# Fitting an antibody Fv to a gamma-butyrobetaine hydroxylase-like domain

A site that mixes charged side chains with nonpolar ones poses a chemical problem: a binder must cover the greasy surface without stranding polar groups away from water. Here that site spans strands and loops of a bacterial gamma-butyrobetaine hydroxylase-like N-terminal domain-containing protein, and the binder is an antibody Fv. All structures and binding effects below come from computation rather than measurement.

Target sequence: MTATTPWPTELRLAKDRRTLTVSFEGGESHVLSAEYLRVTSPSAEVQGHSPAERKTVPGKSAVQILAVEPVGNYAVRLSFDDMHSSGIYGWDYLAKLGRERDRIWGEYLAELEAKGLSREPRR

Starting design: VH: QLQLQESGPGLVKPSETLTLTCTVSGGSISNSGERWVWIRQPPGKGLEWIGHIFSSGNAIYNPSLKSRVTVSVDTSKNQFSLKLNSVAATDTALYYCARYGFIFDDDYSTIWGQGTLVTVSS VL: QSALTQPASVSGSPGQSITISCTGTSSDVLKKSYVSWYQQHPGKAPELMIYKDSKRPSGVSDRFSGSKSGNTASLTISGLQAEDEADYYCSSLPLFRPSVFGGGTKLTVL

Modelled complex:
Amino acid sequence: MTATTPWPTELRLAKDRRTLTVSFEGGESHVLSAEYLRVTSPSAEVQGHSPAERKTVPGKSAVQILAVEPVGNYAVRLSFDDMHSSGIYGWDYLAKLGRERDRIWGEYLAELEAKGLSREPRR
Amino acid sequence: QLQLQESGPGLVKPSETLTLTCTVSGGSISNSGERWVWIRQPPGKGLEWIGHIFSSGNAIYNPSLKSRVTVSVDTSKNQFSLKLNSVAATDTALYYCARYGFIFDDDYSTIWGQGTLVTVSS
Amino acid sequence: QSALTQPASVSGSPGQSITISCTGTSSDVLKKSYVSWYQQHPGKAPELMIYKDSKRPSGVSDRFSGSKSGNTASLTISGLQAEDEADYYCSSLPLFRPSVFGGGTKLTVL
Repeated sequence: MTATTPWPTELRLAKDRRTLTVSFEGGESHVLSAEYLRVTSPSAEVQGHSPAERKTVPGKSAVQILAVEPVGNYAVRLSFDDMHSSGIYGWDYLAKLGRERDRIWGEYLAELEAKGLSREPRR
Repeated sequence: QLQLQESGPGLVKPSETLTLTCTVSGGSISNSGERWVWIRQPPGKGLEWIGHIFSSGNAIYNPSLKSRVTVSVDTSKNQFSLKLNSVAATDTALYYCARYGFIFDDDYSTIWGQGTLVTVSS
Repeated sequence: QSALTQPASVSGSPGQSITISCTGTSSDVLKKSYVSWYQQHPGKAPELMIYKDSKRPSGVSDRFSGSKSGNTASLTISGLQAEDEADYYCSSLPLFRPSVFGGGTKLTVL
């Protein structure tokens, strides 16, 4: 498949602010948890500049999305209630996160376990 | 409650530039979940979408008007504006501003201004 | 020349059901985006009747229903009443691509 970016048809933030549904032309739709979006943030704070710099972000099981802001016509910025707002999520990245959810989430959980970390916020 | 009100000249001479402003009250234009829209309707004719803009300043235009149209946002005044260059008699229309949701929870909402008539005449 | 084609007029008698069609001139334009329907009485701003192909906003009568099949959307008005006499517009309002209105359909209640 070419690297063609699908166009979004709907972005819907649940009332509890814990899920973002991203729907694309052609009917493709993904329900993405705020936790999942937070721990996979494309921001340099999380991803670094190389794979070795990527951080395993713990303690985000209760995180909420406070804002969804368009960036040009190609992405959205997500702001979370833990003050993280530096992630810019392109349409192709959101589609990838949805299509590969089980693999990416599973790798995250394995990383938490290997490092003795938890999804649960302290206190 | 969010309200939109168009303002600007009712009469513009051919070849001049039309500028309209939409003032938003009862809410903030800075909210990231919204599209701010211009639509027009020539007398006795149908609706024509002109363009829309996000609070970030990113705008999308009707291809048939794109060479002449600019939409802009001024968050400090809680306003967005339409600029249409080189007007002709065919630009005579009722001009509406509107707000369309970008991010939705369970309900969709769309809010229209009351419209302002612009006549292009010598 | 709208990218959405509607009949110029339709008519019906009180109590009948009528359907207004909206077809994309390009083969997949409505397959890829949500359709909305607007009602406009003379001298008034348009009012949203149907969104996301088939949903009604709060306060709109259940006599109004929307559907979409392939590249054609339909607005059906059941139990036609005199106040339904108006102009009706379909629209496609993509988030990040140009939007379009259909040319409009005048509904006459005989």

Binder residues are labelled heavy or light and numbered sequentially along each chain. Each mutant is compared with the working design, the best one up to that point.

## 1. Heavy Asp105→Trp / light Phe96→Leu

Heavy Asp105 grazes target Arg12, Leu13 and Lys15, while light Phe96, in CDR-L3, nestles against target Trp7, Pro8, Asn73 and Trp91. The two mutations are expected to reduce affinity sharply, and the starting design stays. No reliable binding pose emerges. Losing an aromatic ring beside the target's tryptophans is a plausible cause, though the bulky heavy Trp105 may contribute.

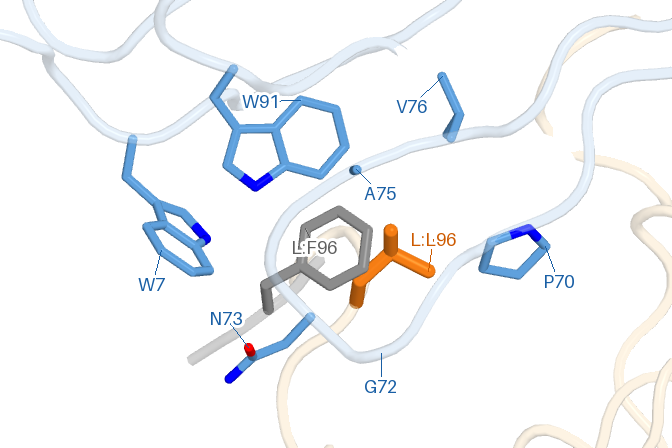
Light Phe96→Leu near target Trp7, Asn73 and Trp91, with the old side chain gray, the new one orange and target residues blue. These views use one predicted model apiece and draw its polar contacts as dashes; only those that persist from model to model count as bonds in the text.

## 2. Heavy Gly101→Thr / heavy Phe104→Val

In CDR-H3, Gly101 has no lasting target contact, and Phe104 only brushes target Leu11, Arg12 and Leu13. The predicted effect is strongly positive, and this mutant becomes the working design.

Heavy Val104 lies against target Glu10 and Arg12 and forms backbone-to-backbone hydrogen bonds with Leu11 and Leu13. Heavy Asp106 gains a hydrogen bond to target Arg12, while light Tyr34 shifts from target Glu10 to Thr9. Beta-branched valine favors an extended backbone, which probably suits pairing with the target strand, although heavy Thr101 may also shape the loop.

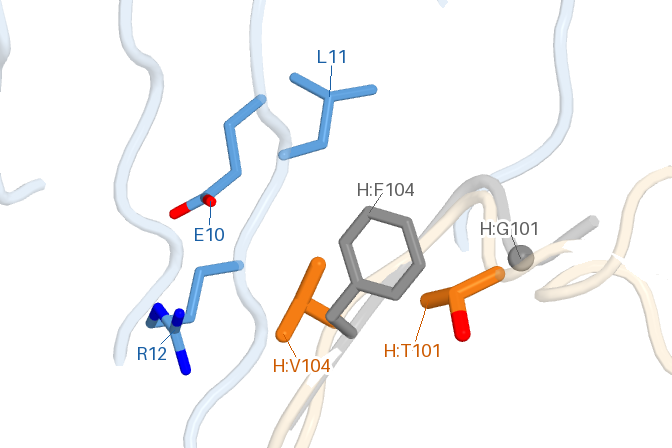
Heavy Gly101→Thr / heavy Phe104→Val with target Glu10, Leu11 and Arg12.

## 3. Heavy Asp105→Tyr / light Leu93→Asp

Heavy Asp105 skims target Leu13 and Lys15, and light Leu93 makes no consistent contact. This pair is expected to enhance affinity, so both mutations are carried forward.

Heavy Tyr105 only just reaches target Leu13, Lys15 and Arg17, and light Asp93 stays off the target. Gains appear elsewhere, including a hydrogen bond from heavy Asn58 to target Asn73. The benefit may be indirect and cannot be assigned to either mutation.

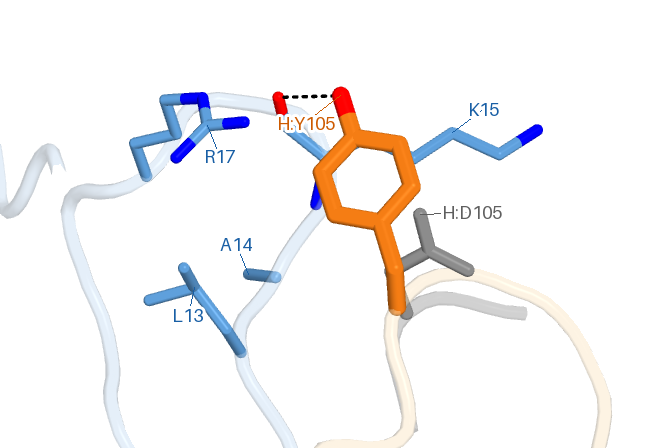
Heavy Asp105→Tyr beside target Leu13, Lys15 and Arg17.

## 4. Heavy Asn58→Gln / heavy Phe102→Tyr

Heavy Asn58, in CDR-H2, hydrogen-bonds to target Asn73 and the Gly72 backbone. Heavy Phe102 rests on target Leu11 and Pro70. The predicted effect is strongly negative, and neither mutation is kept.

Heavy Gln58 still touches target Gly72 but lacks the hydrogen bonds, heavy Tyr102 keeps the old ring's partners, and light Phe96 loses target Pro70. A hydroxyl pressed into a nonpolar patch may be costly, and the lost bonds could add to that.

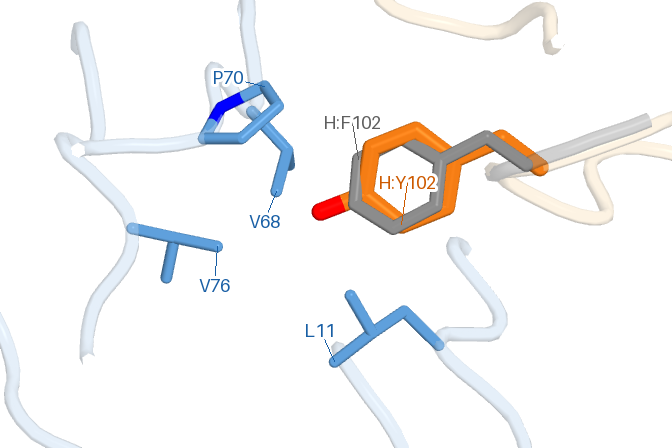
Heavy Phe102→Tyr among target Leu11, Val68, Pro70 and Val76.

## 5. Heavy Tyr105→Ser

Serine replaces a tyrosine in glancing contact with target Leu13, Lys15 and Arg17. Predicted affinity is about the same, so tyrosine stays. Serine also sits loosely, while heavy Asp106 gains a salt bridge to target Lys15 and heavy Asn58 loses its bond to target Asn73. The ring appears dispensable here.

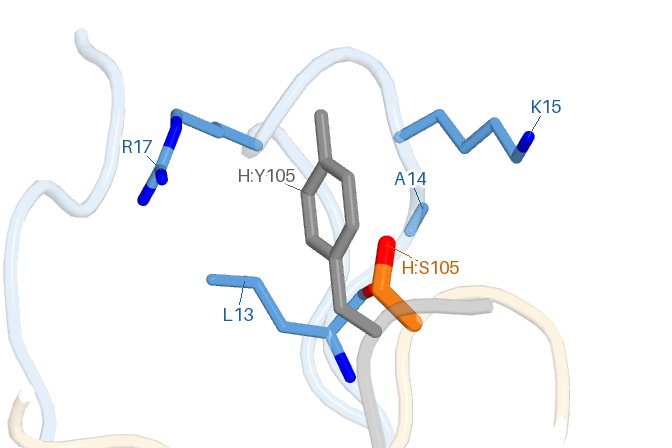
Heavy Tyr105→Ser with target Leu13, Ala14, Lys15 and Arg17.

## 6. Light Lys32→His

Light Lys32, in CDR-L1, leans on target Glu25. With histidine there, the predicted effect is neutral and the working design is unchanged. Histidine touches both target Glu25 and Gly26. Since it is mostly uncharged, this position probably does not depend on a positive charge.

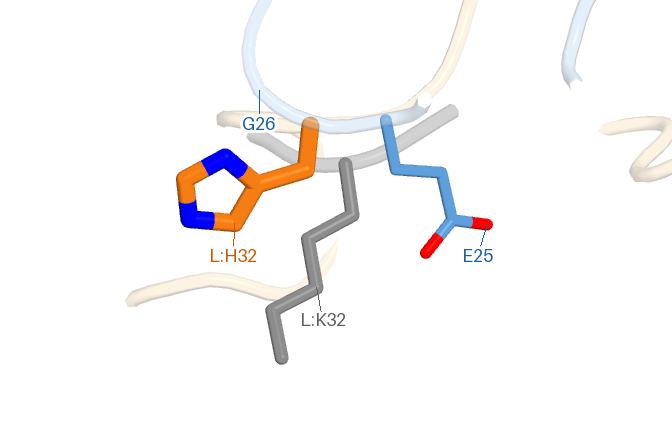
Light Lys32→His next to target Glu25 and Gly26.

## 7. Heavy Phe102→Leu

Heavy Phe102 covers target Leu11 and Pro70. Exchanging it for leucine is expected to enhance affinity, and the mutation joins the working design.

Leucine retains target Pro70, while light Phe96 trades that residue for target Leu11. Heavy Asn58 loses its bond to target Asn73. A smaller, still nonpolar side chain may let the heavy and light loops settle together more comfortably on this patch.

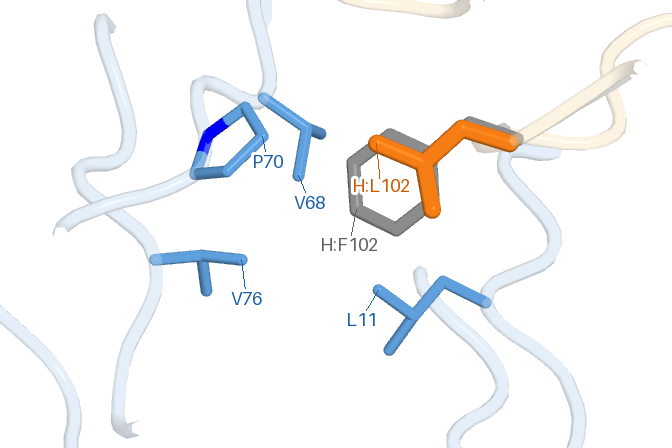
Heavy Phe102→Leu among target Leu11, Val68, Pro70 and Val76.

## 8. Heavy Tyr105→Ser

In the new working design, heavy Tyr105 lies against target Leu13 and Lys15 and hydrogen-bonds to the latter's backbone. Serine leaves predicted affinity essentially unchanged and is not adopted. It bonds to the backbone of target Leu13 instead, and heavy Asp106 moves onto target Lys15, which may make up for the missing ring.

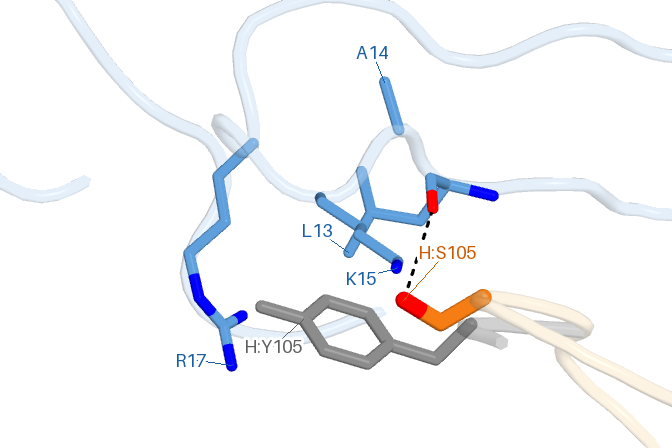
Heavy Tyr105→Ser beside target Leu13, Ala14, Lys15 and Arg17.

## 9. Heavy Tyr105→Phe / light Phe96→Gln

Heavy Tyr105 engages target Leu13 and Lys15, and light Phe96 contacts target Trp7, Pro8, Leu11, Asn73 and Trp91. A large reduction in affinity is expected, and the mutant is set aside. It cannot be placed on the target with confidence. Because even serine is tolerated at heavy 105, the likelier cause is polar glutamine in a largely hydrophobic site.

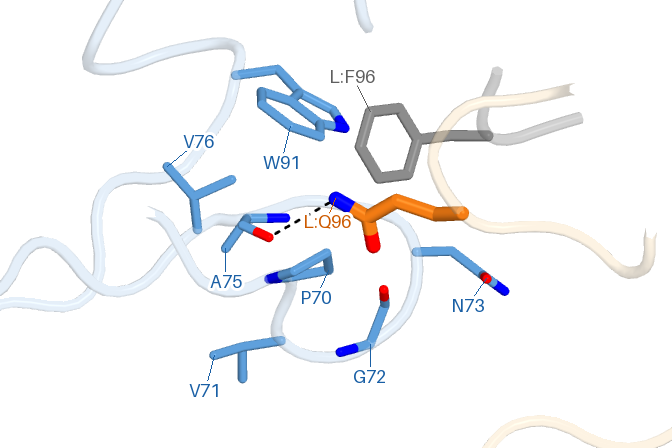
Light Phe96→Gln near target Pro70, Asn73 and Trp91.

## 10. Heavy Tyr105→Asp / light Lys32→Tyr

These mutations replace the heavy tyrosine on target Leu13 and Lys15 and the light lysine on target Glu25. The predicted effect is negative, so the working design stands.

Heavy Asp105 makes only faint contact and lacks the backbone hydrogen bond, while light Tyr32 meets target Glu25 and Gly26. Aspartate may be costly to shield from water when it forms no salt bridge, even near a lysine, but its effect is not isolated.

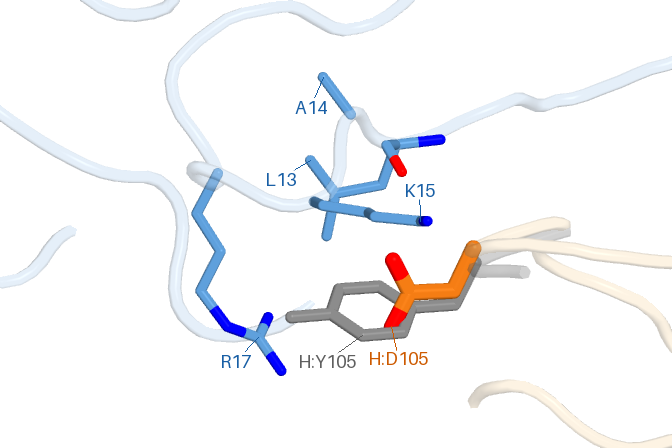
Heavy Tyr105→Asp with target Leu13, Lys15 and Arg17.

## 11. Light Lys32→Tyr / light Arg97→Lys

Light Lys32 touches target Glu25, and light Arg97 forms a salt bridge with that glutamate while lying against target Trp7. Little change in affinity is expected, and neither mutation is retained. The new residues preserve these contacts, probably because lysine, like arginine, offers a positive charge on a long aliphatic stem at light 97.

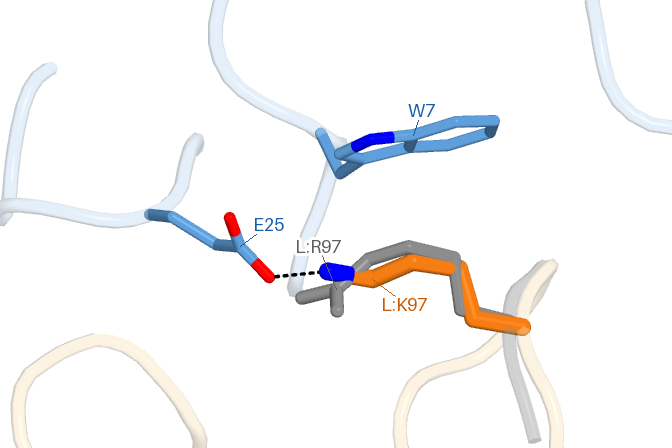
Light Arg97→Lys with target Trp7 and Glu25.

## 12. Heavy Val104→Phe / light Lys32→Tyr

Heavy Val104 contacts target Glu10 and Arg12 and pairs with the Leu11 and Leu13 backbone, while light Lys32 touches target Glu25. The mutant is expected to reduce affinity and is dropped.

Heavy Phe104 keeps valine's interactions and light Tyr32 adds target Gly26, so the contacts do not explain the decline. Since light Tyr32 is tolerated in mutant 11, a preference for compact valine along the strand is a reasonable inference.

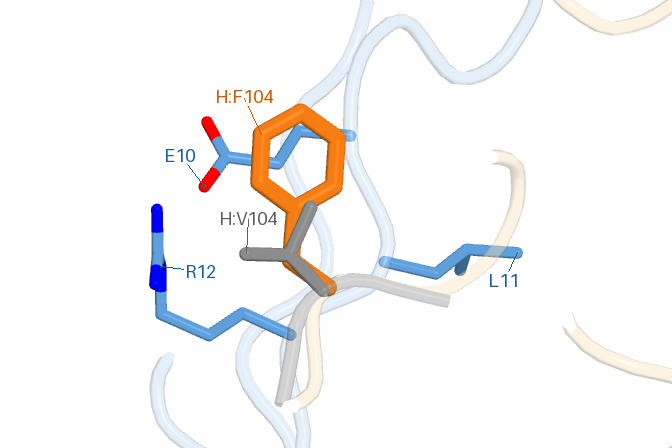
Heavy Val104→Phe alongside target Glu10, Leu11 and Arg12.

## 13. Heavy Asn58→Tyr / heavy Tyr105→Ser

Heavy Asn58 now simply rests on target Gly72, and heavy Tyr105 on target Leu13 and Lys15. The predicted effect is roughly neutral, leaving the working design as it is. Heavy Tyr58 extends to target Asn73, heavy Ser105 sits loosely, and heavy Asp106 picks up target Lys15. Both positions seem permissive, though opposing effects could cancel.

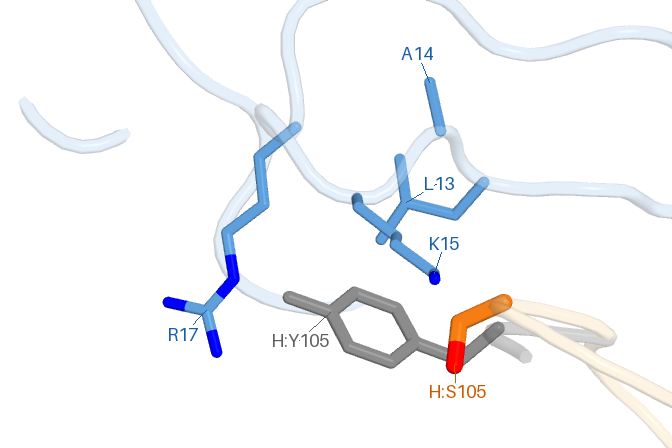
Heavy Tyr105→Ser near target Leu13, Ala14, Lys15 and Arg17.

## 14. Heavy Leu102→Val / light Tyr34→Asn

Heavy Leu102 sits on target Pro70 and light Tyr34 on target Thr9. Shrinking both is expected to reduce affinity, and neither change is kept.

Heavy Val102 scarcely reaches target Leu11 and Pro70, while light Asn34 hydrogen-bonds to the backbone of target Thr9. Valine may be too short, and the new bond may not repay the loss of tyrosine's packing.

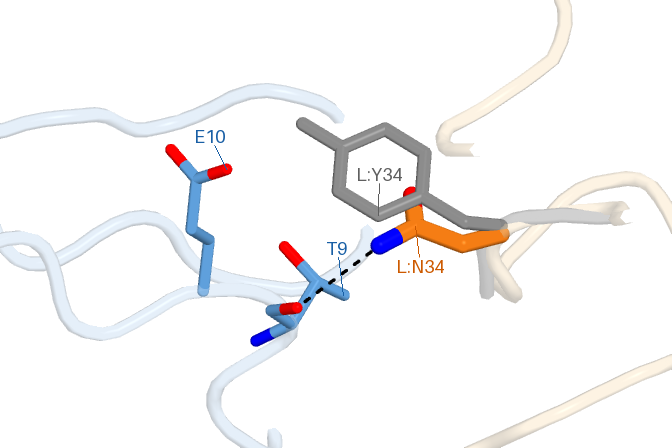
Light Tyr34→Asn beside target Thr9 and Glu10.

## 15. Light Arg97→Val

Light Arg97 lies along target Trp7 and pairs its charge with target Glu25. With valine, the predicted effect is strongly negative, so arginine stays. No dependable pose is found. A short, neutral side chain cannot form the salt bridge and probably covers less of the tryptophan.

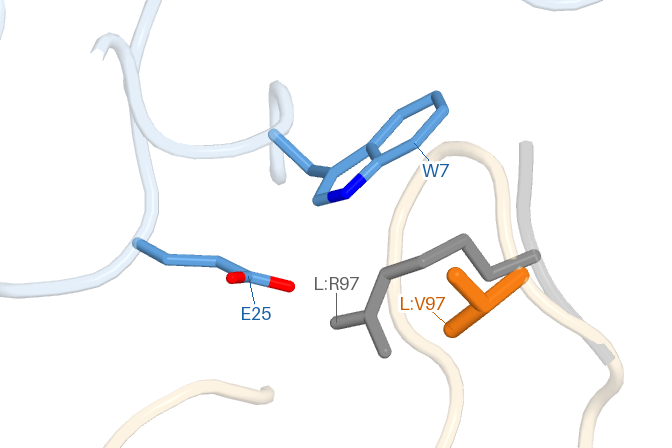
Light Arg97→Val, overlaid on the working design's pose, with target Trp7 and Glu25.

## What the predictions favor

The best design is mutant 7, with a confidently modelled interface and a large predicted gain over the start. It carries heavy Gly101→Thr / Phe102→Leu / Phe104→Val / Asp105→Tyr and light Leu93→Asp.

Final design: VH: QLQLQESGPGLVKPSETLTLTCTVSGGSISNSGERWVWIRQPPGKGLEWIGHIFSSGNAIYNPSLKSRVTVSVDTSKNQFSLKLNSVAATDTALYYCARYTLIVYDDYSTIWGQGTLVTVSS VL: QSALTQPASVSGSPGQSITISCTGTSSDVLKKSYVSWYQQHPGKAPELMIYKDSKRPSGVSDRFSGSKSGNTASLTISGLQAEDEADYYCSSDPLFRPSVFGGGTKLTVL

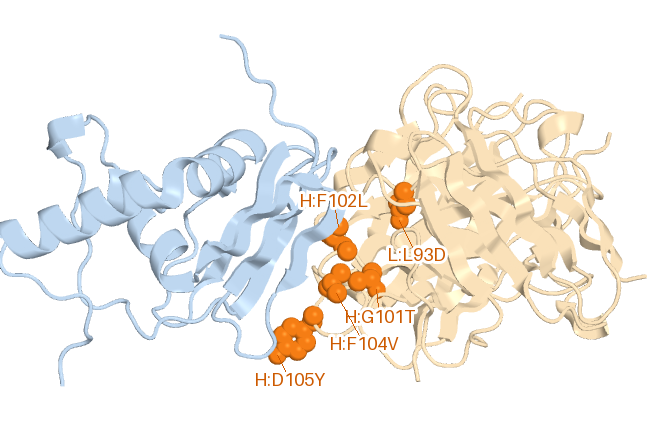
The final complex, with the target pale blue, the binder pale orange and side chains that differ from the start as orange spheres.

On the light chain, the predictions favor an aromatic Phe96 against target Trp7 and Trp91, and a long cation, arginine or lysine, at light 97 for target Glu25. On the heavy chain, they favor compact Val104 pairing with the target strand, and nonpolar Leu102 and Ile103 over target Pro70, Leu11 and Val68. Light 32 is tolerant, and heavy 105 accepts tyrosine or serine.

The clearest thing to avoid is a short, uncharged residue at light 97. Paired mutations also argue against losing the ring at light 96, and against tyrosine or valine at heavy 102, phenylalanine at heavy 104 and aspartate at heavy 105.